The starting design was a 66-residue minibinder set against subunit IIB of a PTS sugar transporter from Lapidilactobacillus.

Target sequence: MLAFICCAGGATSSLFCSHIAQAADPEEIHFDDLKTLLDHYDDLSRRYPILIGYGSEQLVDWRRVNTMFRPYVDHVFVCPQVRYRTPVLRQTLAPVGIPVDDLDMRMFGTMNGELALRTIIHDLHPRSAAAKQTMTPHGLEQ

Starting design: MEELIKFVKEQYKKLKDEKYRLYFIAFADDLLDDYEERRRNGDKTGPTKEQFKEIISEFVDVLKNL

Folding the sequences together gives this model.
Amino acid sequence: MLAFICCAGGATSSLFCSHIAQAADPEEIHFDDLKTLLDHYDDLSRRYPILIGYGSEQLVDWRRVNTMFRPYVDHVFVCPQVRYRTPVLRQTLAPVGIPVDDLDMRMFGTMNGELALRTIIHDLHPRSAAAKQTMTPHGLEQ
Amino acid sequence: MEELIKFVKEQYKKLKDEKYRLYFIAFADDLLDDYEERRRNGDKTGPTKEQFKEIISEFVDVLKNL
Repeated sequence: MLAFICCAGGATSSLFCSHIAQAADPEEIHFDDLKTLLDHYDDLSRRYPILIGYGSEQLVDWRRVNTMFRPYVDHVFVCPQVRYRTPVLRQTLAPVGIPVDDLDMRMFGTMNGELALRTIIHDLHPRSAAAKQTMTPHGLEQ
Repeated sequence: MEELIKFVKEQYKKLKDEKYRLYFIAFADDLLDDYEERRRNGDKTGPTKEQFKEIISEFVDVLKNL
């Protein structure tokens, strides 16, 4: 299963993500930037039951939905600093069945990486094989 | 922007605990830097001033109640 945490760039976002990574069991959870994670997805998905990728919310746009998100990402979590983007991200990912949820400001304010991680794991569910398949305009499945 | 910096300074004064004040400064600096960079690059997906202020205000409210 793969969760994407999208944040603003900067020190507090990096710190929050580091607290989440520090709470993670390294035997069960691999944490990396989303692009690096996807470059090694086949190997990592065989070794780890949970993958957590981070990156810019700007990665979620129409150009990347069917290549970067649909085959790989099961859930998007939005950091509080960029939550104004959540409605657009939700609209963009709805056609491919990827839920988008805000991370609570309280988790960010307390730097509670353990609670954030537990929330991510609790909400994270594998999408069906049909949902991960790329559809063409003429209804062909891949 | 001078308006957003003034708002951040006003919100800073609401915090009493020095630990949360320092964290707020870091949070606000990150948000100000992101706002300015998006505007400089012509990125129209950034927050409005009202959305910026809302995020700052909620963060302060959270920190005040810890």

All structures and binding outcomes described here were computed, and none was measured in an experiment.

The binder met the target with its second and third helices and the loop between them. On helix 2, Tyr23 lay against target Thr12, Gly109 and Met111, Phe27 touched target Gln81 and Phe108, Asp30 hydrogen-bonded to target Ala11 and Thr12, and Arg38 formed a salt bridge with target Glu57. In the loop, Asp43 hydrogen-bonded to target Gln58 and Pro47 rested on target Tyr84. On helix 3, Ile55 sat against target Gln81 and Tyr84, Glu58 paired with target Arg83, and Phe59 and Val62 covered target Met105.

Each variant was made from, and compared with, the parent sequence, meaning the best design up to that point. Edits always refer to binder residues.

## Variant 1: both helices and the loop

Tyr23Asn + Pro47Val + Leu63Phe ranked lower than the parent sequence. Asn23 made a hydrogen bond to the backbone of target Gly109 but gave up the tyrosine's broad packing. Val47 stayed on target Tyr84, and Phe63 reached target Arg106, Gly109 and Thr110. The lost ring may have outweighed these gains, though the three edits cannot be separated.

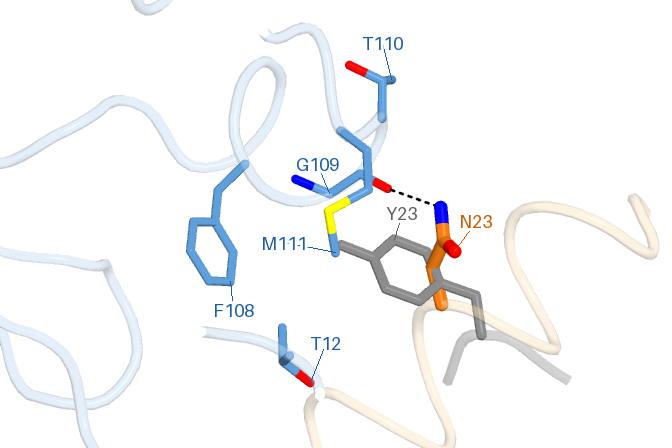
Tyr23Asn near target Thr12 and Phe108 to Met111, with the old side chain gray, the new one orange and the target's residues blue. Dashes in these pictures mark polar contacts in a single prediction; some don't hold up in repeat predictions, and the text doesn't count them.

## Variant 2: positions 23 and 55

Tyr23Ala + Ile55Thr was predicted to diminish binding sharply. Ala23 only grazed target Gly109, and Thr55 no longer packed against target Gln81 and Tyr84. Both edits removed nonpolar surface, probably leaving two parts of the interface underfilled.

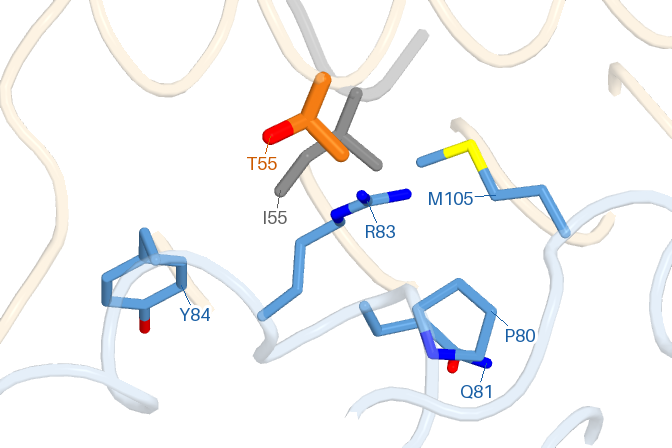
Ile55Thr beside target Pro80, Gln81, Arg83, Tyr84 and Met105.

## Variant 3: position 34

Asp34Phe scored about level with the parent sequence. The aspartate on helix 2 had hardly reached target Tyr84, whereas the ring settled against target Ala8, Val82 and Tyr84. Binder Ile55 lost its own contact with that tyrosine, which may have offset the gain. The site evidently had room for a hydrophobic group.

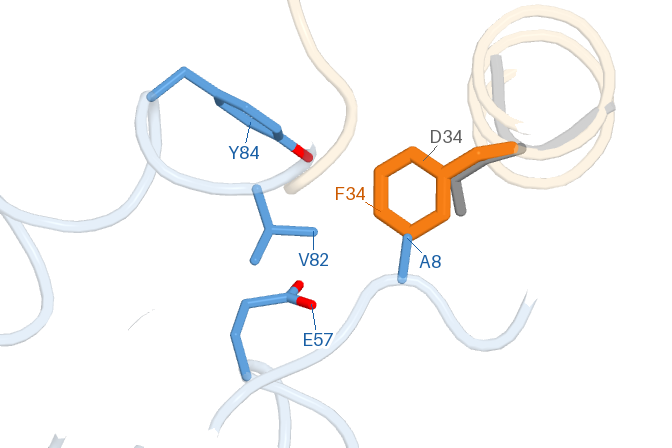
Asp34Phe with target Ala8, Glu57, Val82 and Tyr84.

## Variant 4: positions 47 and 54

Pro47Lys + Glu54Lys ranked far lower. Neither lysine found a lasting partner, so the proline's packing on target Tyr84 vanished, and the binder's loop also let go of target Gln58 and Arg85. Losing a rigid proline may have loosened the loop, while a positive charge at position 54 was probably a poor neighbour for target Arg83.

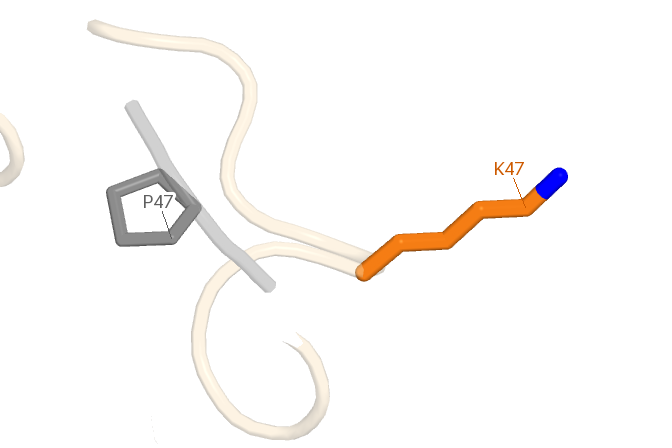
Pro47Lys, with the old binder laid onto the new pose and no target residue close enough to be drawn.

## Variant 5: positions 51 and 66

Gln51Tyr + Leu66Met was expected to hurt binding. On helix 3, Tyr51 kept the glutamine's contact with target Tyr84 and added hydrogen bonds to the backbone of target Pro80, Gln81 and Arg83. The terminal Met66 touched target Thr110 as leucine had. However, binder Asp43, Thr45 and Ile55 each lost a contact, suggesting that the larger ring was accommodated at its neighbours' expense.

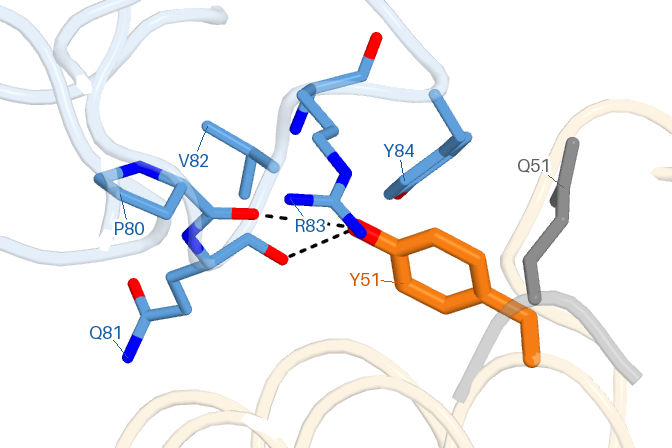
Gln51Tyr alongside target residues Pro80 to Tyr84.

## Variant 6: positions 31 and 34

Leu31Phe + Asp34Glu scored below the parent sequence. Leu31 on helix 2 had packed against target Gln81, but the phenylalanine only brushed it, perhaps because a rigid ring fitted the space less well. Glu34 offered little in return, just skimming target Gly9.

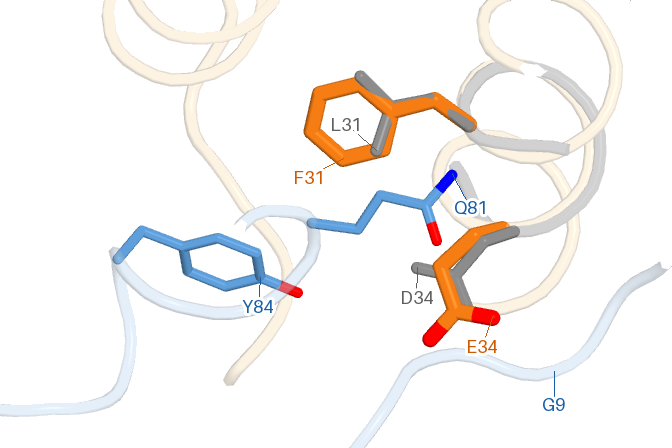
Leu31Phe and Asp34Glu near target Gly9, Gln81 and Tyr84.

## Variant 7: positions 25 and 63

Ile25Ser + Leu63Tyr was predicted to diminish binding. Position 25 had no stable contact with the target before or after. Tyr63, near the end of helix 3, gained hydrogen bonds to the backbone of target Met105, Arg106 and Thr110, but binder Tyr23 lost its hold on target Thr12, Phe108 and Gly109. The two tyrosines may have competed for space, or the serine may have weakened helix 2.

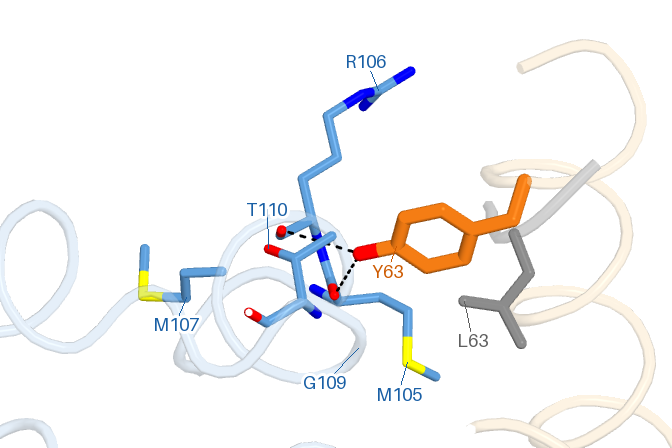
Leu63Tyr with target Met105, Arg106, Met107, Gly109 and Thr110.

## Variant 8: positions 55 and 66

Ile55Trp + Leu66Met scored far below the parent sequence. The complex could not be modelled with confidence, so there were no reliable new contacts to read. Tryptophan may have been too bulky for the isoleucine's place against target Gln81 and Tyr84, although the edit at position 66 could have contributed.

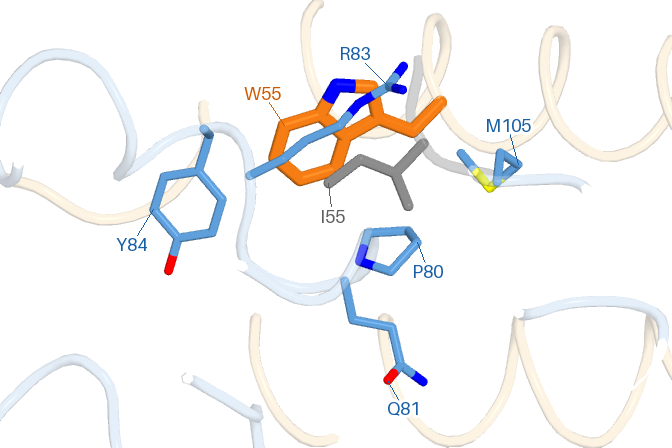
Ile55Trp and target Pro80, Gln81, Arg83, Tyr84 and Met105.

## Variant 9: positions 30 and 38

Asp30Ile + Arg38Tyr ranked lower. Ile30 touched target Gly10 and Gln81 but could not replace the aspartate's hydrogen bonds to target Ala11 and Thr12. Those residues begin a helix, where exposed backbone NH groups typically welcome a carboxylate. Tyr38 meanwhile forfeited the salt bridge to target Glu57, so two polar anchors went at once.

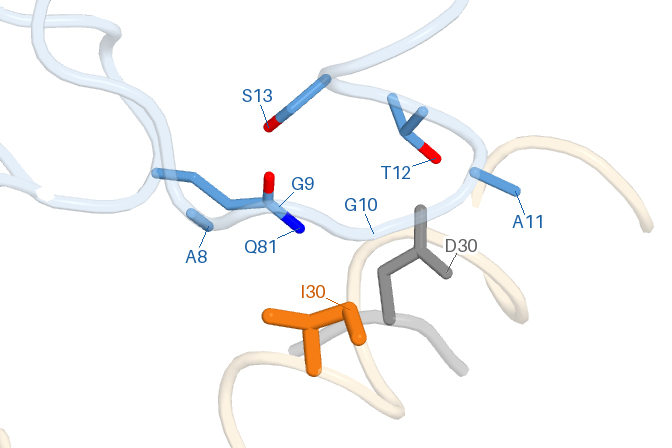
Asp30Ile beside target Ala8 to Ser13 and Gln81.

## Variant 10: position 55

Ile55Val alone was expected to hurt binding. Shorter by one carbon, valine made only glancing contact with target Pro80, Gln81, Arg83 and Met105, and the packing on target Tyr84 was gone. Together with the threonine and tryptophan variants, this suggested a space closely matched to isoleucine.

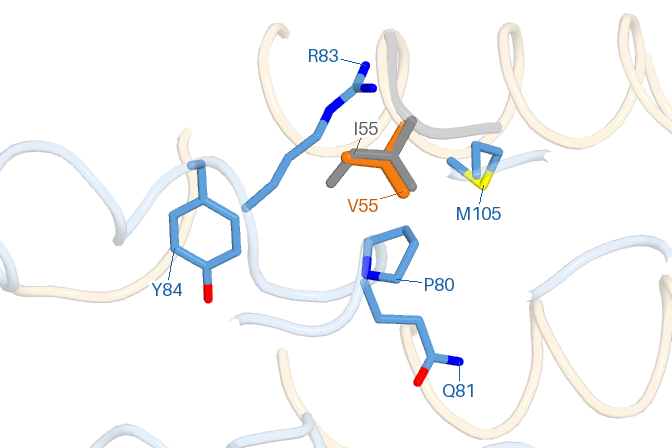
Ile55Val among target Pro80, Gln81, Arg83, Tyr84 and Met105.

## Variant 11: position 26

Ala26Met was predicted to boost binding. The alanine on helix 2 had scarcely met target Thr12, while methionine extended to target Ala11 and Leu15, and its backbone hydrogen-bonded to Thr12. Binder Phe27 also gained contact with that threonine, although Tyr23 lost several partners. A long, flexible, nonpolar side chain seemed to use surface that alanine had left uncovered. This variant became the parent sequence.

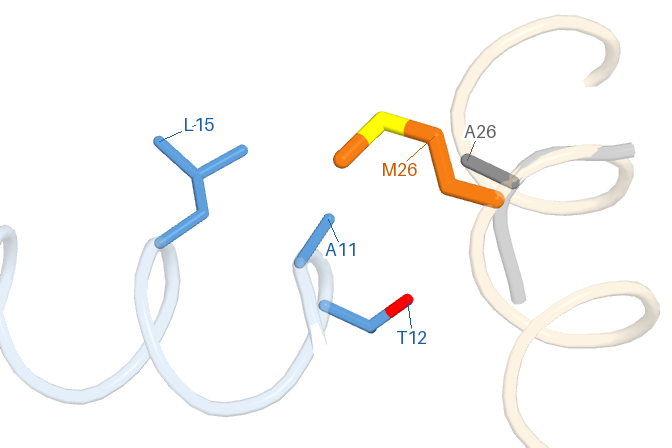
Ala26Met with target Ala11, Thr12 and Leu15.

## Variant 12: positions 30 and 34

Asp30Ser + Asp34Asn ranked far lower than the new parent sequence. Ser30 hydrogen-bonded to target Gly9 and Gln81 instead of Ala11 and Thr12, and Asn34 bonded to target Tyr84. These neutral bonds were apparently a poor substitute for a charged group at the start of the target's helix.

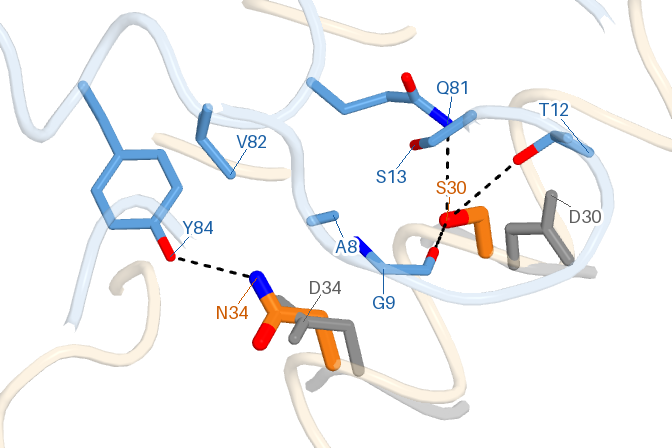
Asp30Ser and Asp34Asn near target Ala8, Gly9, Thr12, Ser13, Gln81, Val82 and Tyr84.

## Variant 13: positions 20, 30 and 43

Tyr20Trp + Asp30Ala + Asp43Ser was expected to hurt binding badly. Trp20 lost the packing that the tyrosine had acquired on target Thr110, Ala30 could form no side-chain hydrogen bonds, and Ser43 dropped the link to target Gln58. Each edit removed an interaction, so the blame could not be assigned to one.

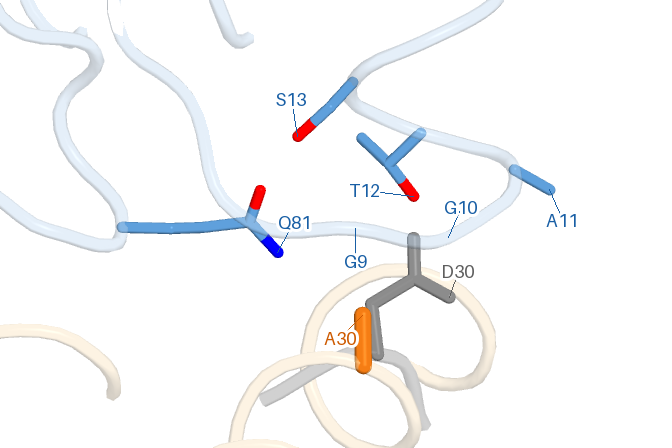
Asp30Ala beside target Gly9 to Ser13 and Gln81.

## Variant 14: positions 30 and 47

Asp30Lys + Pro47Leu scored far below the parent sequence. Leu47 still rested on target Tyr84. Lys30 lay along target Ala8 and Gly10 but made none of the aspartate's hydrogen bonds, as its positively charged amine cannot accept them. Binder Met26 and Phe27 also lost their backbone bonds to target Thr12. Although never edited alone, Asp30 had now been replaced in four variants that all ranked lower.

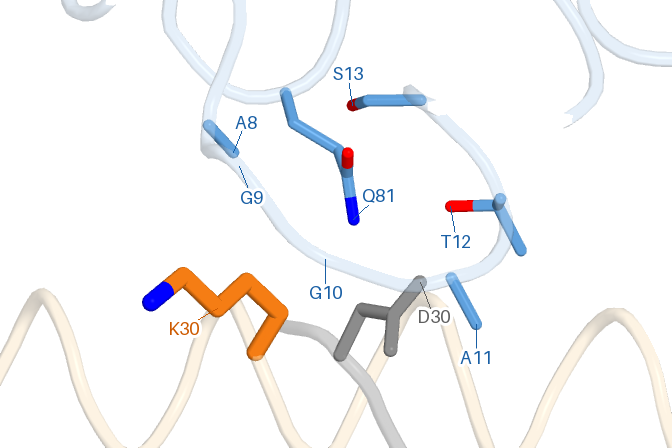
Asp30Lys with target Ala8 to Ser13 and Gln81.

## Variant 15: positions 31 and 59

Leu31Met + Phe59Met ranked higher. Both methionines kept their predecessors' partners, target Gln81 for position 31 and target Met105 and Gly109 for position 59. Nearby, binder Phe27 traded target Met105 for Pro80, and binder Tyr23 gained target Thr110. Flexible side chains may have let the surfaces settle together, but these small shifts did not clearly explain the result. Both edits were carried into the parent sequence.

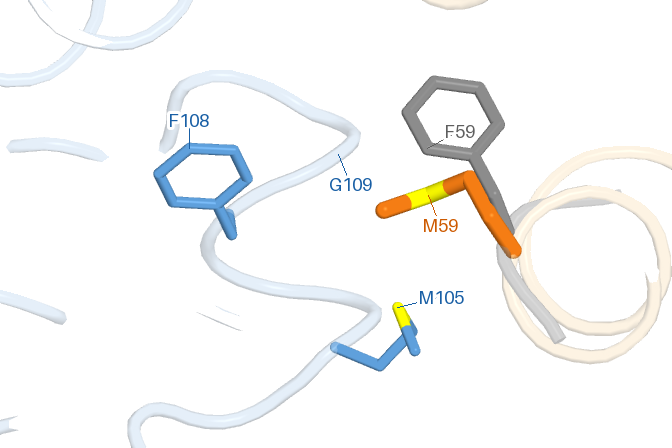
Phe59Met against target Met105, Phe108 and Gly109.

## Variant 16: positions 55 and 62

Ile55Trp + Val62Tyr was predicted to diminish binding greatly. Trp55 packed on target Arg83 and Tyr84, and Tyr62 kept the valine's contacts with target Met105 and Arg106. On helix 2, however, Phe27 lost target Thr12 and Asp30 lost its bond to target Ala11. The added bulk on helix 3 may have levered the binder away from its anchor.

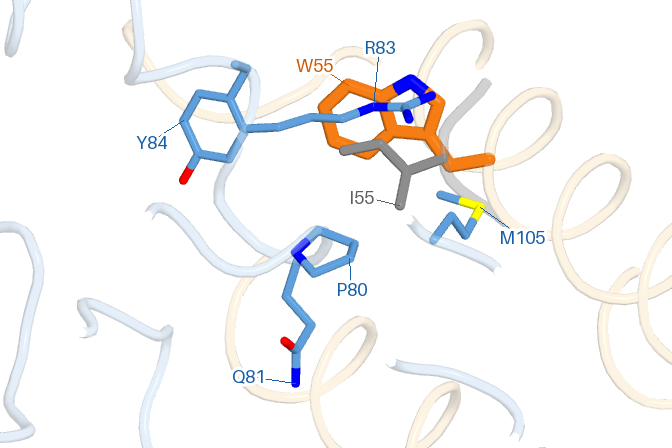
Ile55Trp near target Pro80, Gln81, Arg83, Tyr84 and Met105.

## Variant 17: positions 23 and 58

Tyr23Arg + Glu58Asp ranked about the same as the parent sequence. Arg23 retained the packing on target Met111 and hydrogen-bonded to the backbone of target Gly109 and Thr110. Its long side chain may have covered for tyrosine in a way that asparagine and alanine could not. Asp58 preserved the salt bridge to target Arg83, and binder Glu54 formed another.

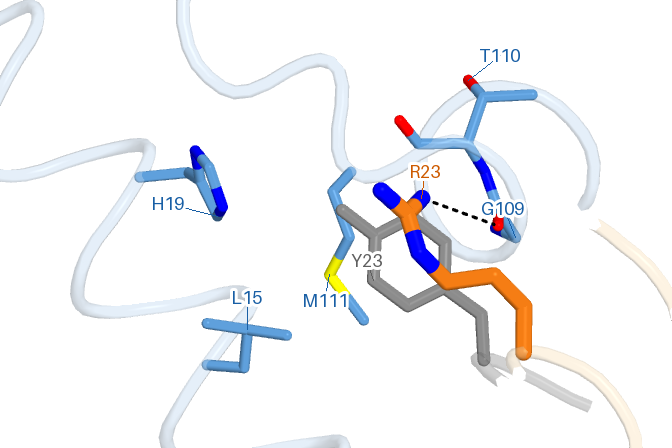
Tyr23Arg with target Leu15, His19, Gly109, Thr110 and Met111.

## Variant 18: positions 23, 36 and 58

Tyr23Arg + Glu36Asp + Glu58Asp was expected to neither help nor hurt. Position 36 on helix 2 stayed clear of the target, and binder Asp58 and Glu54 again paired with target Arg83. This time Arg23 only packed on target Met111, which suggested that its earlier hydrogen bonds had mattered little. The parent sequence stayed unchanged.

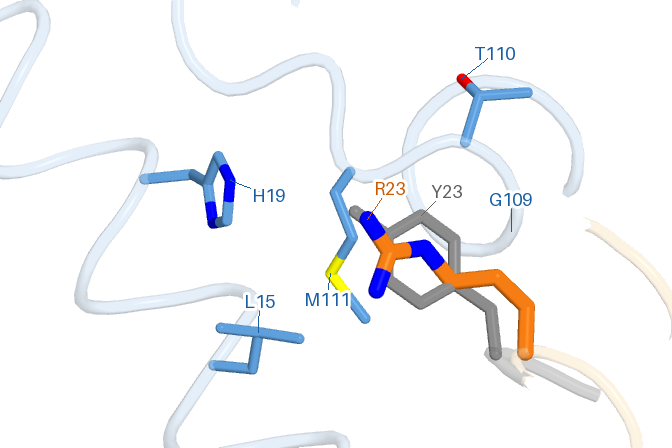
Tyr23Arg beside target Leu15, His19 and Gly109 to Met111.

## Variant 19: positions 34, 46 and 58

Asp34Leu + Gly46Lys + Glu58Asp scored above the parent sequence, and all three edits were kept. Leu34 packed on target Ala8, which the aspartate had only approached. Lys46 in the loop remained as marginal to target Tyr84 as glycine had been, while Asp58 held target Arg83 and Met105. Binder Tyr23 left target Leu15 and Thr110 and regained Thr12, Phe108 and Gly109. The leucine was a plausible contributor, but no edit was isolated, and phenylalanine at that position had brought no gain.

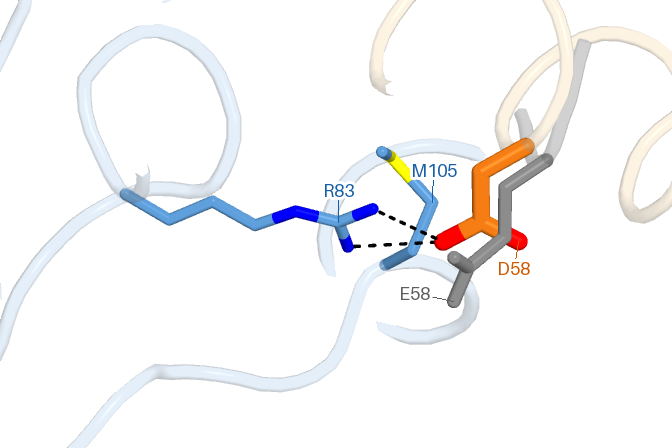
Glu58Asp with target Arg83 and Met105.

## What the target wants from a binder

The best design was variant 19, carrying Ala26Met + Leu31Met + Asp34Leu + Gly46Lys + Glu58Asp + Phe59Met. It ranked far higher than the starting design, and its interface was modelled with confidence.

Final design: MEELIKFVKEQYKKLKDEKYRLYFIMFADDMLDLYEERRRNGDKTKPTKEQFKEIISDMVDVLKNL

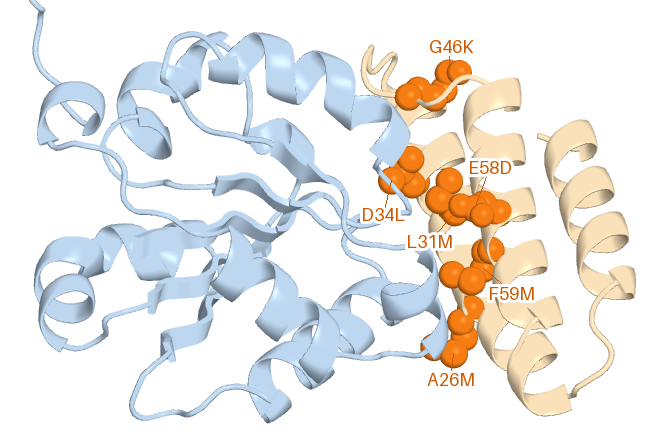
The whole final complex, with the target pale blue, the binder pale orange and the side chains that differ from the start as orange spheres.

On the binder's helix 2, the predictions favored aspartate at position 30 to hydrogen-bond with target Ala11 and Thr12, and methionine at position 26 to pack beside it. Position 23 suited a long side chain, tyrosine or arginine, reaching target Met111. Met31 on target Gln81 and Leu34 on target Ala8 were favored as parts of combined edits. Phe27 was central to the interface but never varied.

On helix 3, they favored isoleucine at position 55 against target Gln81, Arg83 and Tyr84, acidic residues at 54 and 58 facing target Arg83, and moderately sized nonpolar side chains, Met59 and Val62, over target Met105. The best designs also kept Arg38 for target Glu57, Asp43 for target Gln58, and Pro47 and Gln51 for target Tyr84.

The predictions argued against replacing binder Asp30, shrinking position 23, or making position 55 smaller or much larger. Less certainly, because the edits came in groups, they disfavored lysines at 47 and 54 and aromatic rings at 31, 51, 62 and 63. New contacts often came at the cost of existing ones, and the edits expected to help were those that left the polar anchors in place.